User: What is the target, and where does the binder sit?

Reply: The target is a SlyX family protein. An antibody Fv covers two helical stretches and their connecting loop, a site mixing acidic, amide and hydrophobic side chains. All structures and binding changes here come from computation, with no measurement to confirm them.

User: Here is the target: MARPNTRFELTVQDMDLIESALHTQKQALCDQLCEMTQPDEDLKSDLSDIQELLGRLHNQKEFYRPTTAPYVGG

And the starting Fv: VH: QVQLVQSGAEVKKPGASVKVSCKASGYTSTFSHSNWMRQAPGQGLEWMGWISPLNGKTTYADKFQGRVTFTLDTSISTAYMELSRLRSDDTAVYYCARISKDTAQLEYWGQGTLVTVSS VL: DVVMTQSPLSLPVTLGQPASISCRSSQSLLLDDGNNDLHWYLQKPGQSPQLLIYLASNRVSGVPDRFSGSGSGTDFTLKISRVEAEDVGVYYCMQKLKGRRTFGQGTKLEIK

In silico complex, binder last:
């Protein structure tokens, strides 16, 4: 059986869209947890998964460098 | 008002598989895990595991690991539990359940699905 | 897994009299926030389970005040101050430590 594709080619703009969608999901999950009389540990675990992914995406984006250096003007 | 409606009763032979559906309606939360329990005749409740609607992540109770699979079809708000390699001691009523935001505990339960496994 | 042990398993009660059900866990159910992760369900004949008490002592909205829960750590009690006919069914305690649920064996309450 063929294995699922685990490699994706994404632009910086694609990554920005993905991160924005994850922030929206993060906020919605946070809002739901705040509505609860007692926070659910399963939902908190889901929130932690989103936060971890956002951190990994942020770290990997920080290694991107443009081919042109910024100019310092006087 | 939240309702969980399960598929109808099933009769199966040993060695077969069964797939039970659980359709949610009237709910306001999209993140509640779908939990599955079963209850053999005259016996107590037994938790089988859950599936997260966020990313499809599953947790299975050790007893069922390798024989049970949970899936979701979010387009129709339906969770599925499939149990394979059925044995006579898998005869039970199977329940789906979800938490409420008021208590964070399983308050919404399906009506139950009787699965009978007989030779 | 956390083992939940209920006693008694069969509880015949005279209508109008008190009833008490014990639940013991193999591990402490005390959470970091001071709550206990112990919940009580009633399964009336022919019905799905219904939540009565959550976090050891909190009654779900609509549950009569004759039901009360108490306990901490590993030892918990559900009390019914005056049993009514509608209280017949099987009572289960349940815990959810580390996202994995286990139930007690059940206590069948009957009117004698």
């Amino acid at each position: 059986m063929a294995r699922p594709n685990t490699r994706f080619e994404l632009t910086v703009q694609d990554m920005d869209l993905i991160e924005s969608a994850l922030h929206t999901q993060k906020q919605a999950l946070c809002d739901q947890l705040c509505e609860m009389t007692q926070p659910d540990e399963d939902l908190k675990s889901d929130l932690s998964d989103i936060q971890e992914l956002l951190g990994r995406l942020h770290n990997q984006k920080e290694f991107y460098r443009p081919t042109t250096a910024p100019y310092v003007g006087g | 008002q939240v309702q969980l409606v399960q598929s109808g009763a099933e009769v199966k032979k040993p060695g077969a598989s069964v797939k039970v559906s659980c359709k949610a309606s009237g709910y306001t939360s999209t993140f509640s895990h779908s939990n599955w329990m079963r209850q053999a005749p005259g016996q107590g409740l037994e938790w089988m595991g859950w599936i997260s609607p966020l990313n499809g992540k599953t947790t299975y109770a050790d007893k069922f690991q390798g024989r049970v699979t949970f899936t979701l079809d979010t387009s129709i708000s339906t969770a599925y539990m499939e149990l394979s390699r059925l044995r006579s001691d898998d005869t039970a009523v199977y329940y789906c359940a979800r938490i409420s935001k008021d208590t964070a505990q399983l308050e919404y339960w399906g009506q139950g699905t009787l699965v009978t496994v007989s030779s | 897994d956390v083992v939940m042990t209920q006693s008694p398993l069969s509880l015949p009660v005279t209508l109008g009299q008190p009833a008490s059900i014990s639940c013991r866990s193999s591990q402490s159910l005390l959470l970091d926030d001071g709550n206990n992760d112990l919940h009580w369900y009633l399964q009336k004949p022919g019905q799905s389970p219904q939540l009565l008490i959550y976090l050891a002592s909190n009654r779900v909205s609509g549950v009569p005040d004759r039901f009360s829960g108490s306990g901490s750590g590993t030892d918990f009690t559900l009390k019914i101050s005056r049993v009514e006919a509608e209280d017949v069914g099987v009572y289960y305690c349940m815990q959810k430590l580390k996202g994995r649920r286990t139930f007690g064996q059940g206590t069948k309450l009957e009117i004698k």

Reply: Numbering is sequential along each chain. Binder residues carry VH or VL; the others are the target's. The starting Fv is our reference until a design improves on it.

User: What about arginine in place of VH Ser29 and aspartate in place of VL Asn35?

Reply: Computed binding goes down. Arginine loses serine's hydrogen bond to Gln32, while the aspartate, like asparagine, only grazes Gln38. The salt bridge from VH Lys101 to Glu35 also disappears, so lost polar contacts may be responsible.

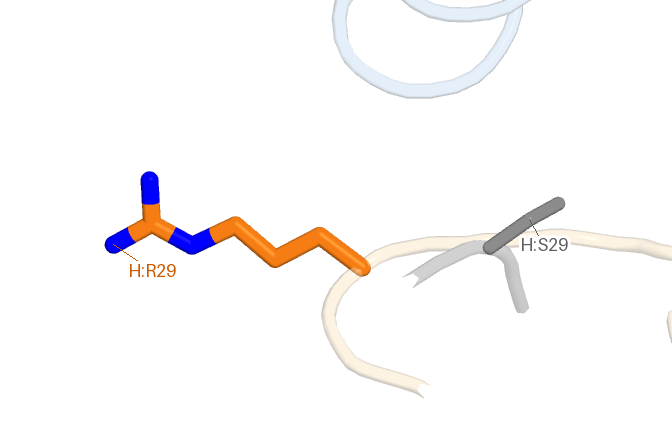
Arginine in place of VH Ser29, with old side chains gray, new ones orange and target residues blue, though none is near enough here. In every panel, a dashed line is a polar contact in that particular model; the text goes by what most predictions agree on, which may be fewer bonds.

User: Serine in place of VH Thr30, with histidine in place of VL Leu55?

Reply: Predicted binding hardly changes. VH position 30 stays peripheral. Histidine gives up leucine's packing against Gln38, but VL Tyr54 takes over, perhaps compensating, although bonds to Glu35 and Thr37 also go.

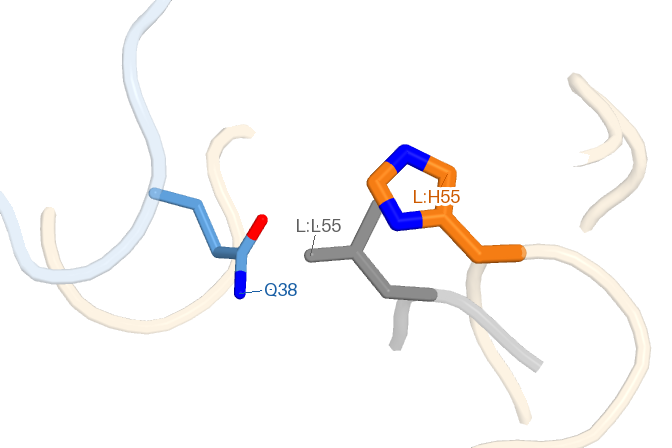
Histidine in place of VL Leu55, beside Gln38.

User: Isoleucine in place of VH Phe31 and threonine in place of VH Lys101?

Reply: The modelled interaction stays about level. Isoleucine keeps Ala28 and Leu29, loses Gln25, and meets Gln32 through a backbone hydrogen bond. Threonine trades lysine's bonds to Glu35 and Thr37 for packing against Glu35 and Met36.

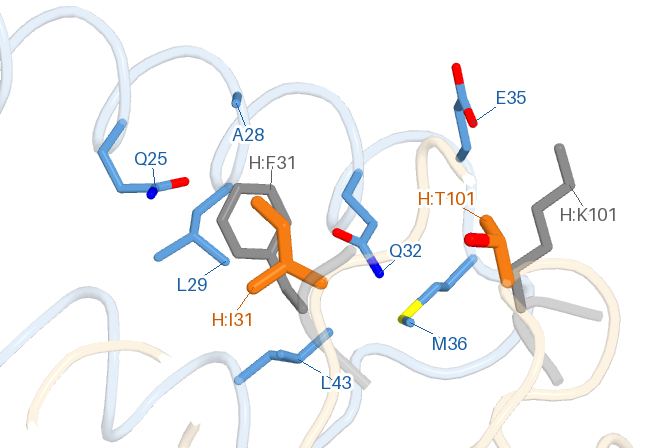
Isoleucine at VH 31 and threonine at VH 101, with Ala28, Leu29, Glu35 and Met36.

User: How about aspartate in place of both VH Ser29 and VL Leu55, plus methionine in place of VH Leu54?

Reply: Computed binding is much the same. VH Asp29 preserves the Gln32 hydrogen bond, and methionine, hydrophobic like leucine, still lies against Gln25, Asp46 and Ile50. VL Asp55 largely lets go of Gln38.

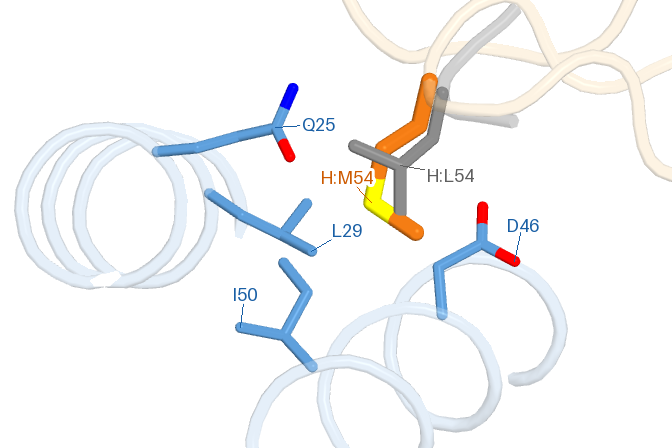
Methionine in place of VH Leu54, among Gln25, Leu29, Asp46 and Ile50.

User: Asparagine in place of VH Ser29 and lysine in place of VL Asn58?

Reply: The modelled interaction gets stronger, making this the reference. Asparagine drops serine's Gln32 bond, but VH Thr30 and VH Phe31 gain backbone hydrogen bonds there, suggesting a better-seated loop. The lysine newly brushes Gln38. Neither mutation can be credited alone.

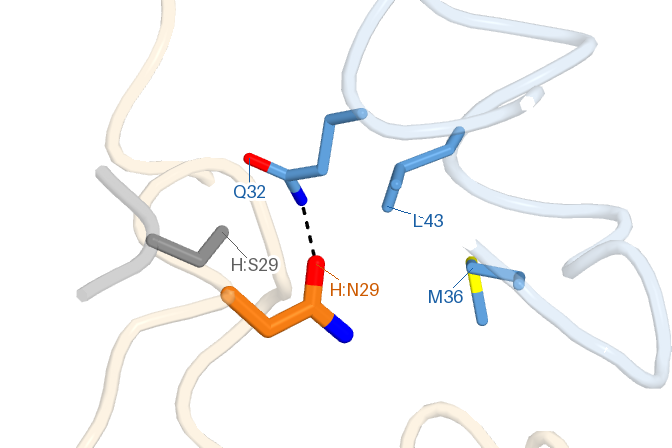
Asparagine in place of VH Ser29, near Gln32, Met36 and Leu43.

User: Histidine in place of VH Phe31, with glutamine in place of VH Lys101?

Reply: This pair is predicted to weaken binding. The smaller, more polar ring loses Gln25 and Ala28. Glutamine keeps the Thr37 backbone bond but loses Glu35 and Met36. Reduced packing at both positions may explain it.

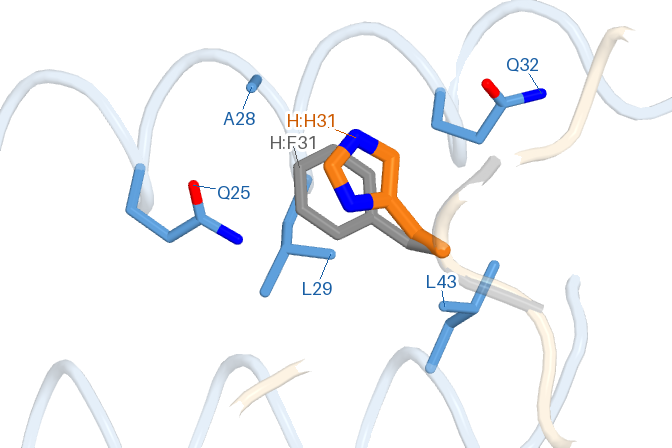
Histidine in place of VH Phe31, with Gln25, Ala28, Leu29 and Gln32.

User: Tyrosine in place of VH His33 and serine in place of VL Asp37?

Reply: Predicted binding holds steady. Tyrosine retains histidine's Asp42 contact and Asp46 hydrogen bond, adding packing against Asp46, but VH Ser52 loses its own bond there. VL position 37 makes no lasting contact either way.

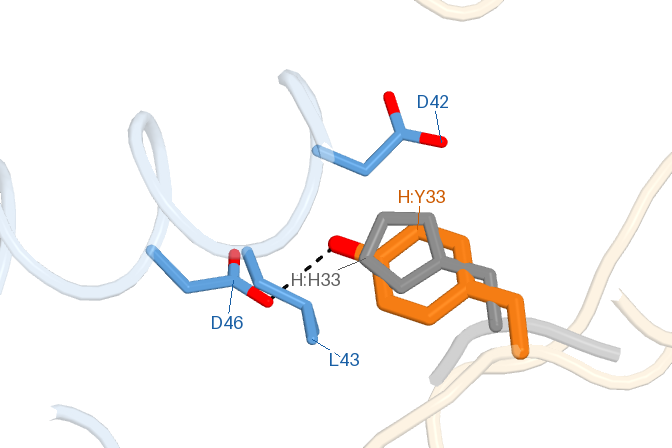
Tyrosine in place of VH His33, beside Asp42, Leu43 and Asp46.

User: What of threonine in place of VH Ser100, leucine in place of VH Asp102 and glutamate in place of VL Gly99?

Reply: The modelled interaction gets weaker. Leucine gains a backbone hydrogen bond to Thr37, but those from VH Thr30 and VH Phe31 to Gln32 vanish. Threonine still only skims Met36, and glutamate brings negative charge near Asp42, possibly another cost.

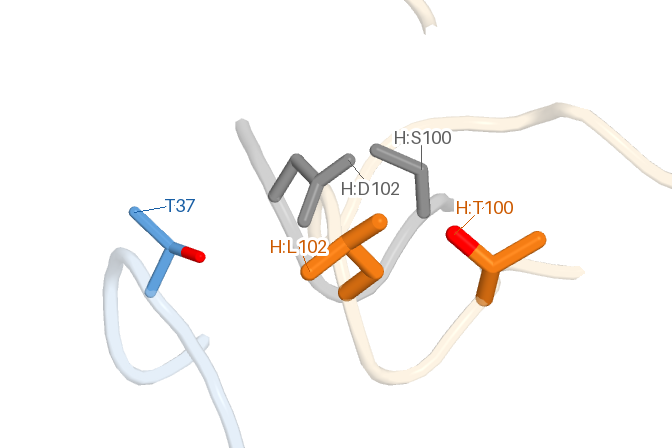
Leucine at VH 102 and threonine at VH 100, with Thr37.

User: Tyrosine in place of VH His33, lysine in place of VH Ser52 and aspartate in place of VL Asn35?

Reply: Computed binding goes up, and this design becomes the reference. Lysine replaces serine's hydrogen bond to Asp46 with a salt bridge, while tyrosine engages the same carboxylate. The aspartate stays clear of the target. Tyrosine's earlier design is neutral, so lysine plausibly contributes, though it is not isolated.

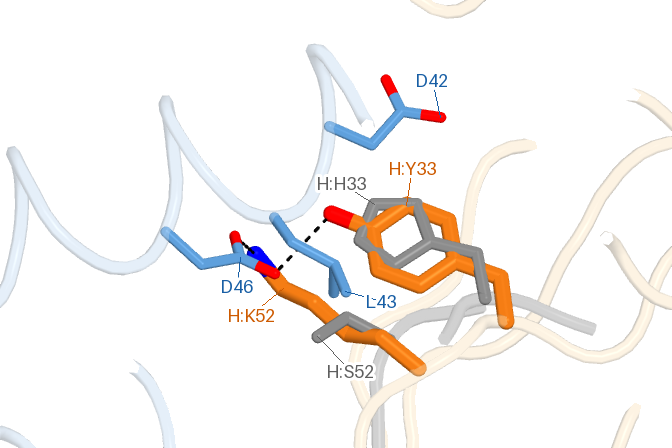
Tyrosine at VH 33 and lysine at VH 52, with Asp42, Leu43 and Asp46.

User: Asparagine in place of VH Lys101 and serine in place of VL Asp37?

Reply: Together they are predicted to strengthen binding, and both enter the reference. Asparagine keeps the Met36 packing and Thr37 backbone bond, while the Gln38 backbone bond passes to VH Asp102. Serine makes no stable contact. These small changes do not clearly explain the gain.

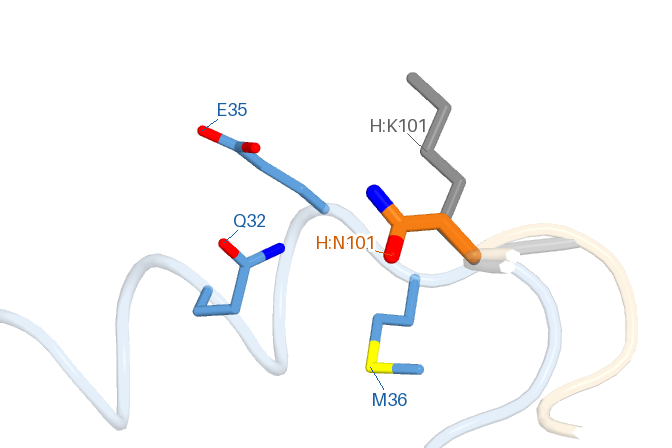
Asparagine in place of VH Lys101, near Gln32, Glu35 and Met36.

User: Isoleucine in place of VH Asn101, glutamate in place of VH Thr103 and lysine in place of VL Gly99?

Reply: Computed binding goes down sharply. Lysine gains salt bridges to Asp46 and Asp49, but the Fv shifts. Isoleucine keeps Met36, glutamate loses threonine's faint Gln38 contact, and the backbone pairing with Thr37 and Gln38 breaks. The new bridges apparently cannot make up for that.

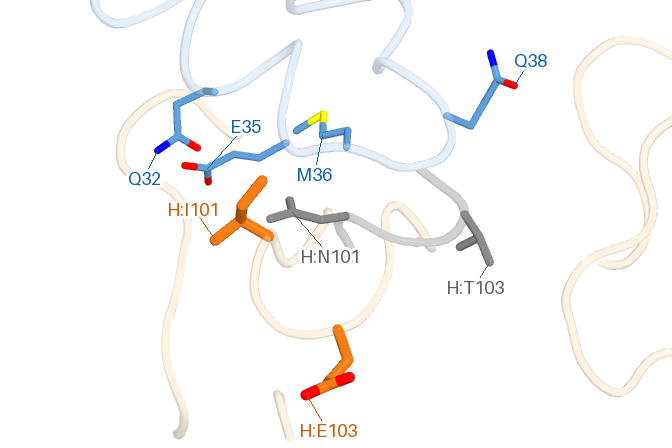
Isoleucine at VH 101 and glutamate at VH 103, with Gln32, Met36 and Gln38.

User: And aspartate in place of VH Phe31, with tyrosine in place of VH Leu54?

Reply: The modelled interaction gets much weaker. Phenylalanine's packing across Gln25, Ala28, Leu29, Gln32 and Leu43 gives way to just a backbone bond with Gln32. A small charged group probably suits this largely hydrophobic patch poorly, even though tyrosine adds Leu29 contact and an Asp46 hydrogen bond.

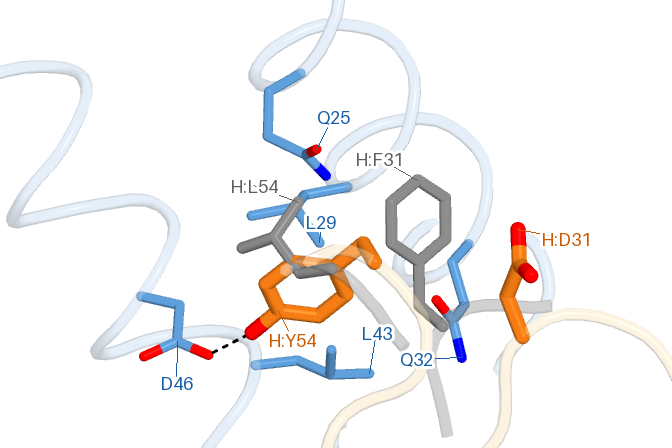
Aspartate at VH 31 and tyrosine at VH 54, with Gln25, Leu29, Gln32 and Asp46.

User: Valine in place of VH Ser32 and leucine in place of VH Ser100?

Reply: These mutations are predicted to weaken binding greatly. The serines lightly touch Leu43 and Met36, respectively; their replacements hold neither. The Fv moves, and VH Asn101 loses its Thr37 bond. Small residues here may support the loops' shape.

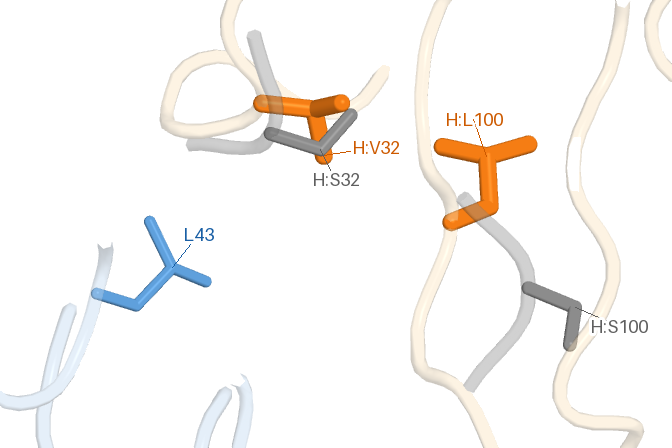
Valine at VH 32 and leucine at VH 100, with Leu43.

User: Leucine in place of VH Asn29 and lysine in place of VH Asn101?

Reply: Little changes in computed binding. Leucine keeps Gln32 and adds Met36, and lysine bridges to Glu35. However, VH Phe31 loses Leu43, perhaps offsetting these gains.

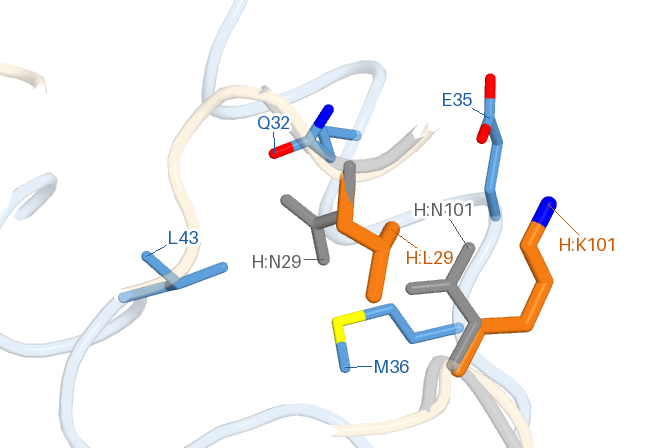
Leucine at VH 29 and lysine at VH 101, with Gln32, Glu35 and Met36.

User: Methionine in place of VH Phe31 and asparagine in place of VH Tyr33?

Reply: The design is predicted to weaken binding. Methionine retains only Leu29 and Gln32, while asparagine loses Asp46 and scarcely reaches Asp42. The aromatic rings seem to cover these surfaces better.

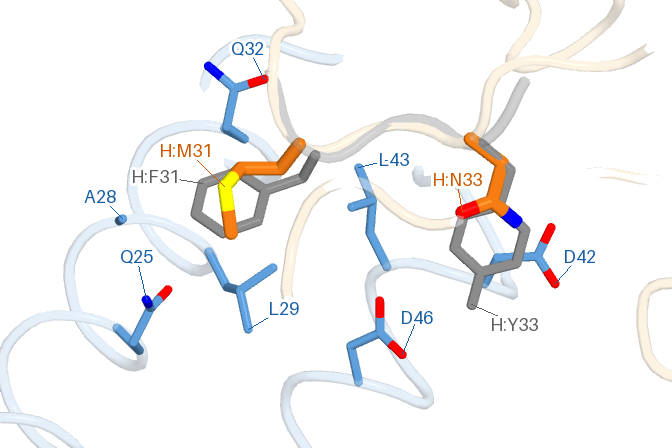
Methionine at VH 31 and asparagine at VH 33, with Leu29, Gln32, Asp42 and Asp46.

User: Glutamate in place of VH Asp102, with serine in place of VL Gly99?

Reply: The modelled interaction is essentially unchanged. The Gln38 backbone bond moves from VH position 102 to VH Asn101, and serine, like glycine, just grazes Asp42. VL Lys96 loses its Asp40 salt bridge without evident net cost.

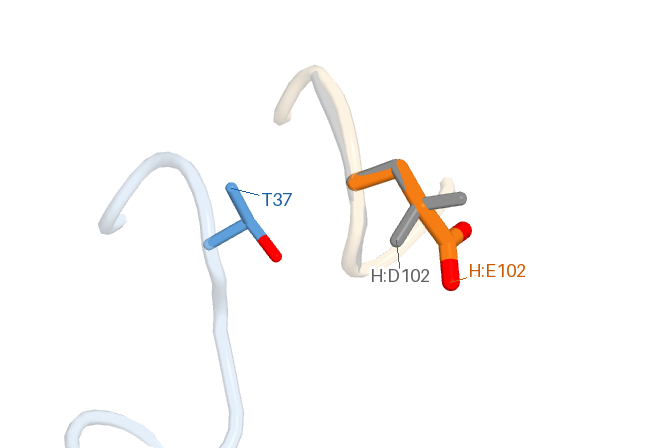
Glutamate in place of VH Asp102, beside Thr37.

User: Glutamine in place of VH Asn29 and tyrosine in place of VH Ile99?

Reply: Computed binding goes far down. Glutamine loosens the packing against Gln32, although its neighbors gain hydrogen bonds there. Tyrosine loses isoleucine's fit against Asp40, and VH Asp102 loses its Gln38 bond. The ring may be too bulky.

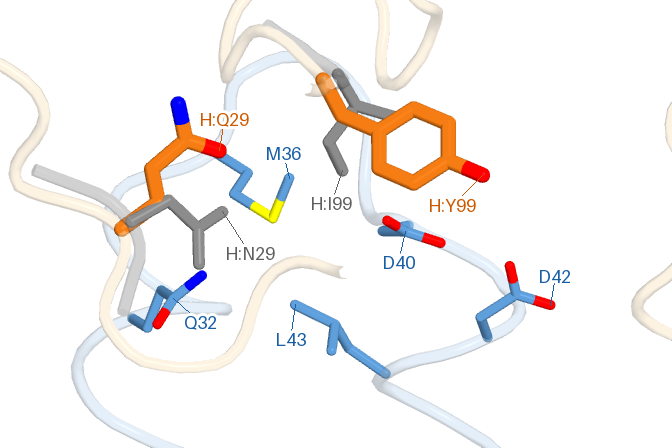
Glutamine at VH 29 and tyrosine at VH 99, with Gln32, Met36, Asp40 and Asp42.

User: Which design is best overall?

Reply: The current reference, whose predicted binding is far stronger than the starting Fv's. It carries VH Asn29, VH Tyr33, VH Lys52, VH Asn101, VL Asp35, VL Ser37 and VL Lys58.

Its sequence is: VH: QVQLVQSGAEVKKPGASVKVSCKASGYTNTFSYSNWMRQAPGQGLEWMGWIKPLNGKTTYADKFQGRVTFTLDTSISTAYMELSRLRSDDTAVYYCARISNDTAQLEYWGQGTLVTVSS VL: DVVMTQSPLSLPVTLGQPASISCRSSQSLLLDDGDNSLHWYLQKPGQSPQLLIYLASKRVSGVPDRFSGSGSGTDFTLKISRVEAEDVGVYYCMQKLKGRRTFGQGTKLEIK

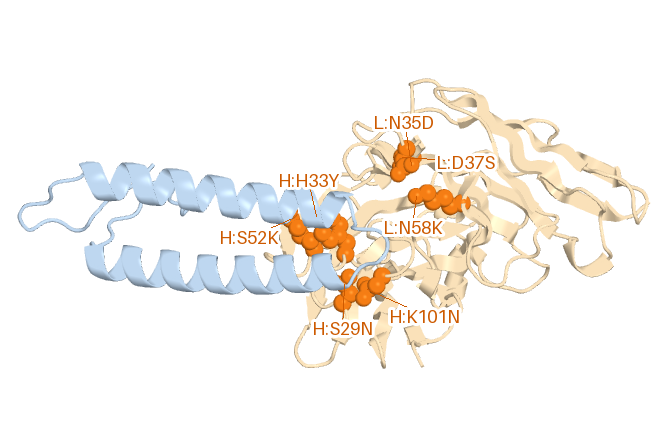
The final complex, target pale blue and binder pale orange, with mutated side chains as orange spheres.

User: What does this target want from a binder?

Reply: The predictions favor a hydrophobic side chain at VH 31 against Ala28 and Leu29: phenylalanine, though isoleucine is tolerated in one pairing. They favor tyrosine at VH 33 with lysine at VH 52 around Asp46, and leucine or methionine at VH 54. Along the target's loop, VH Ile99 fits Asp40, VL Lys96 offers positive charge, and VH 101 and 102 pair backbones with Thr37 and Gln38; a Glu35 salt bridge appears optional.

They argue against polar residues at VH 31, added bulk at VH 32, 99 and 100, and new salt bridges that come with a displaced Fv. Since the mutations come in groups, each preference remains an inference.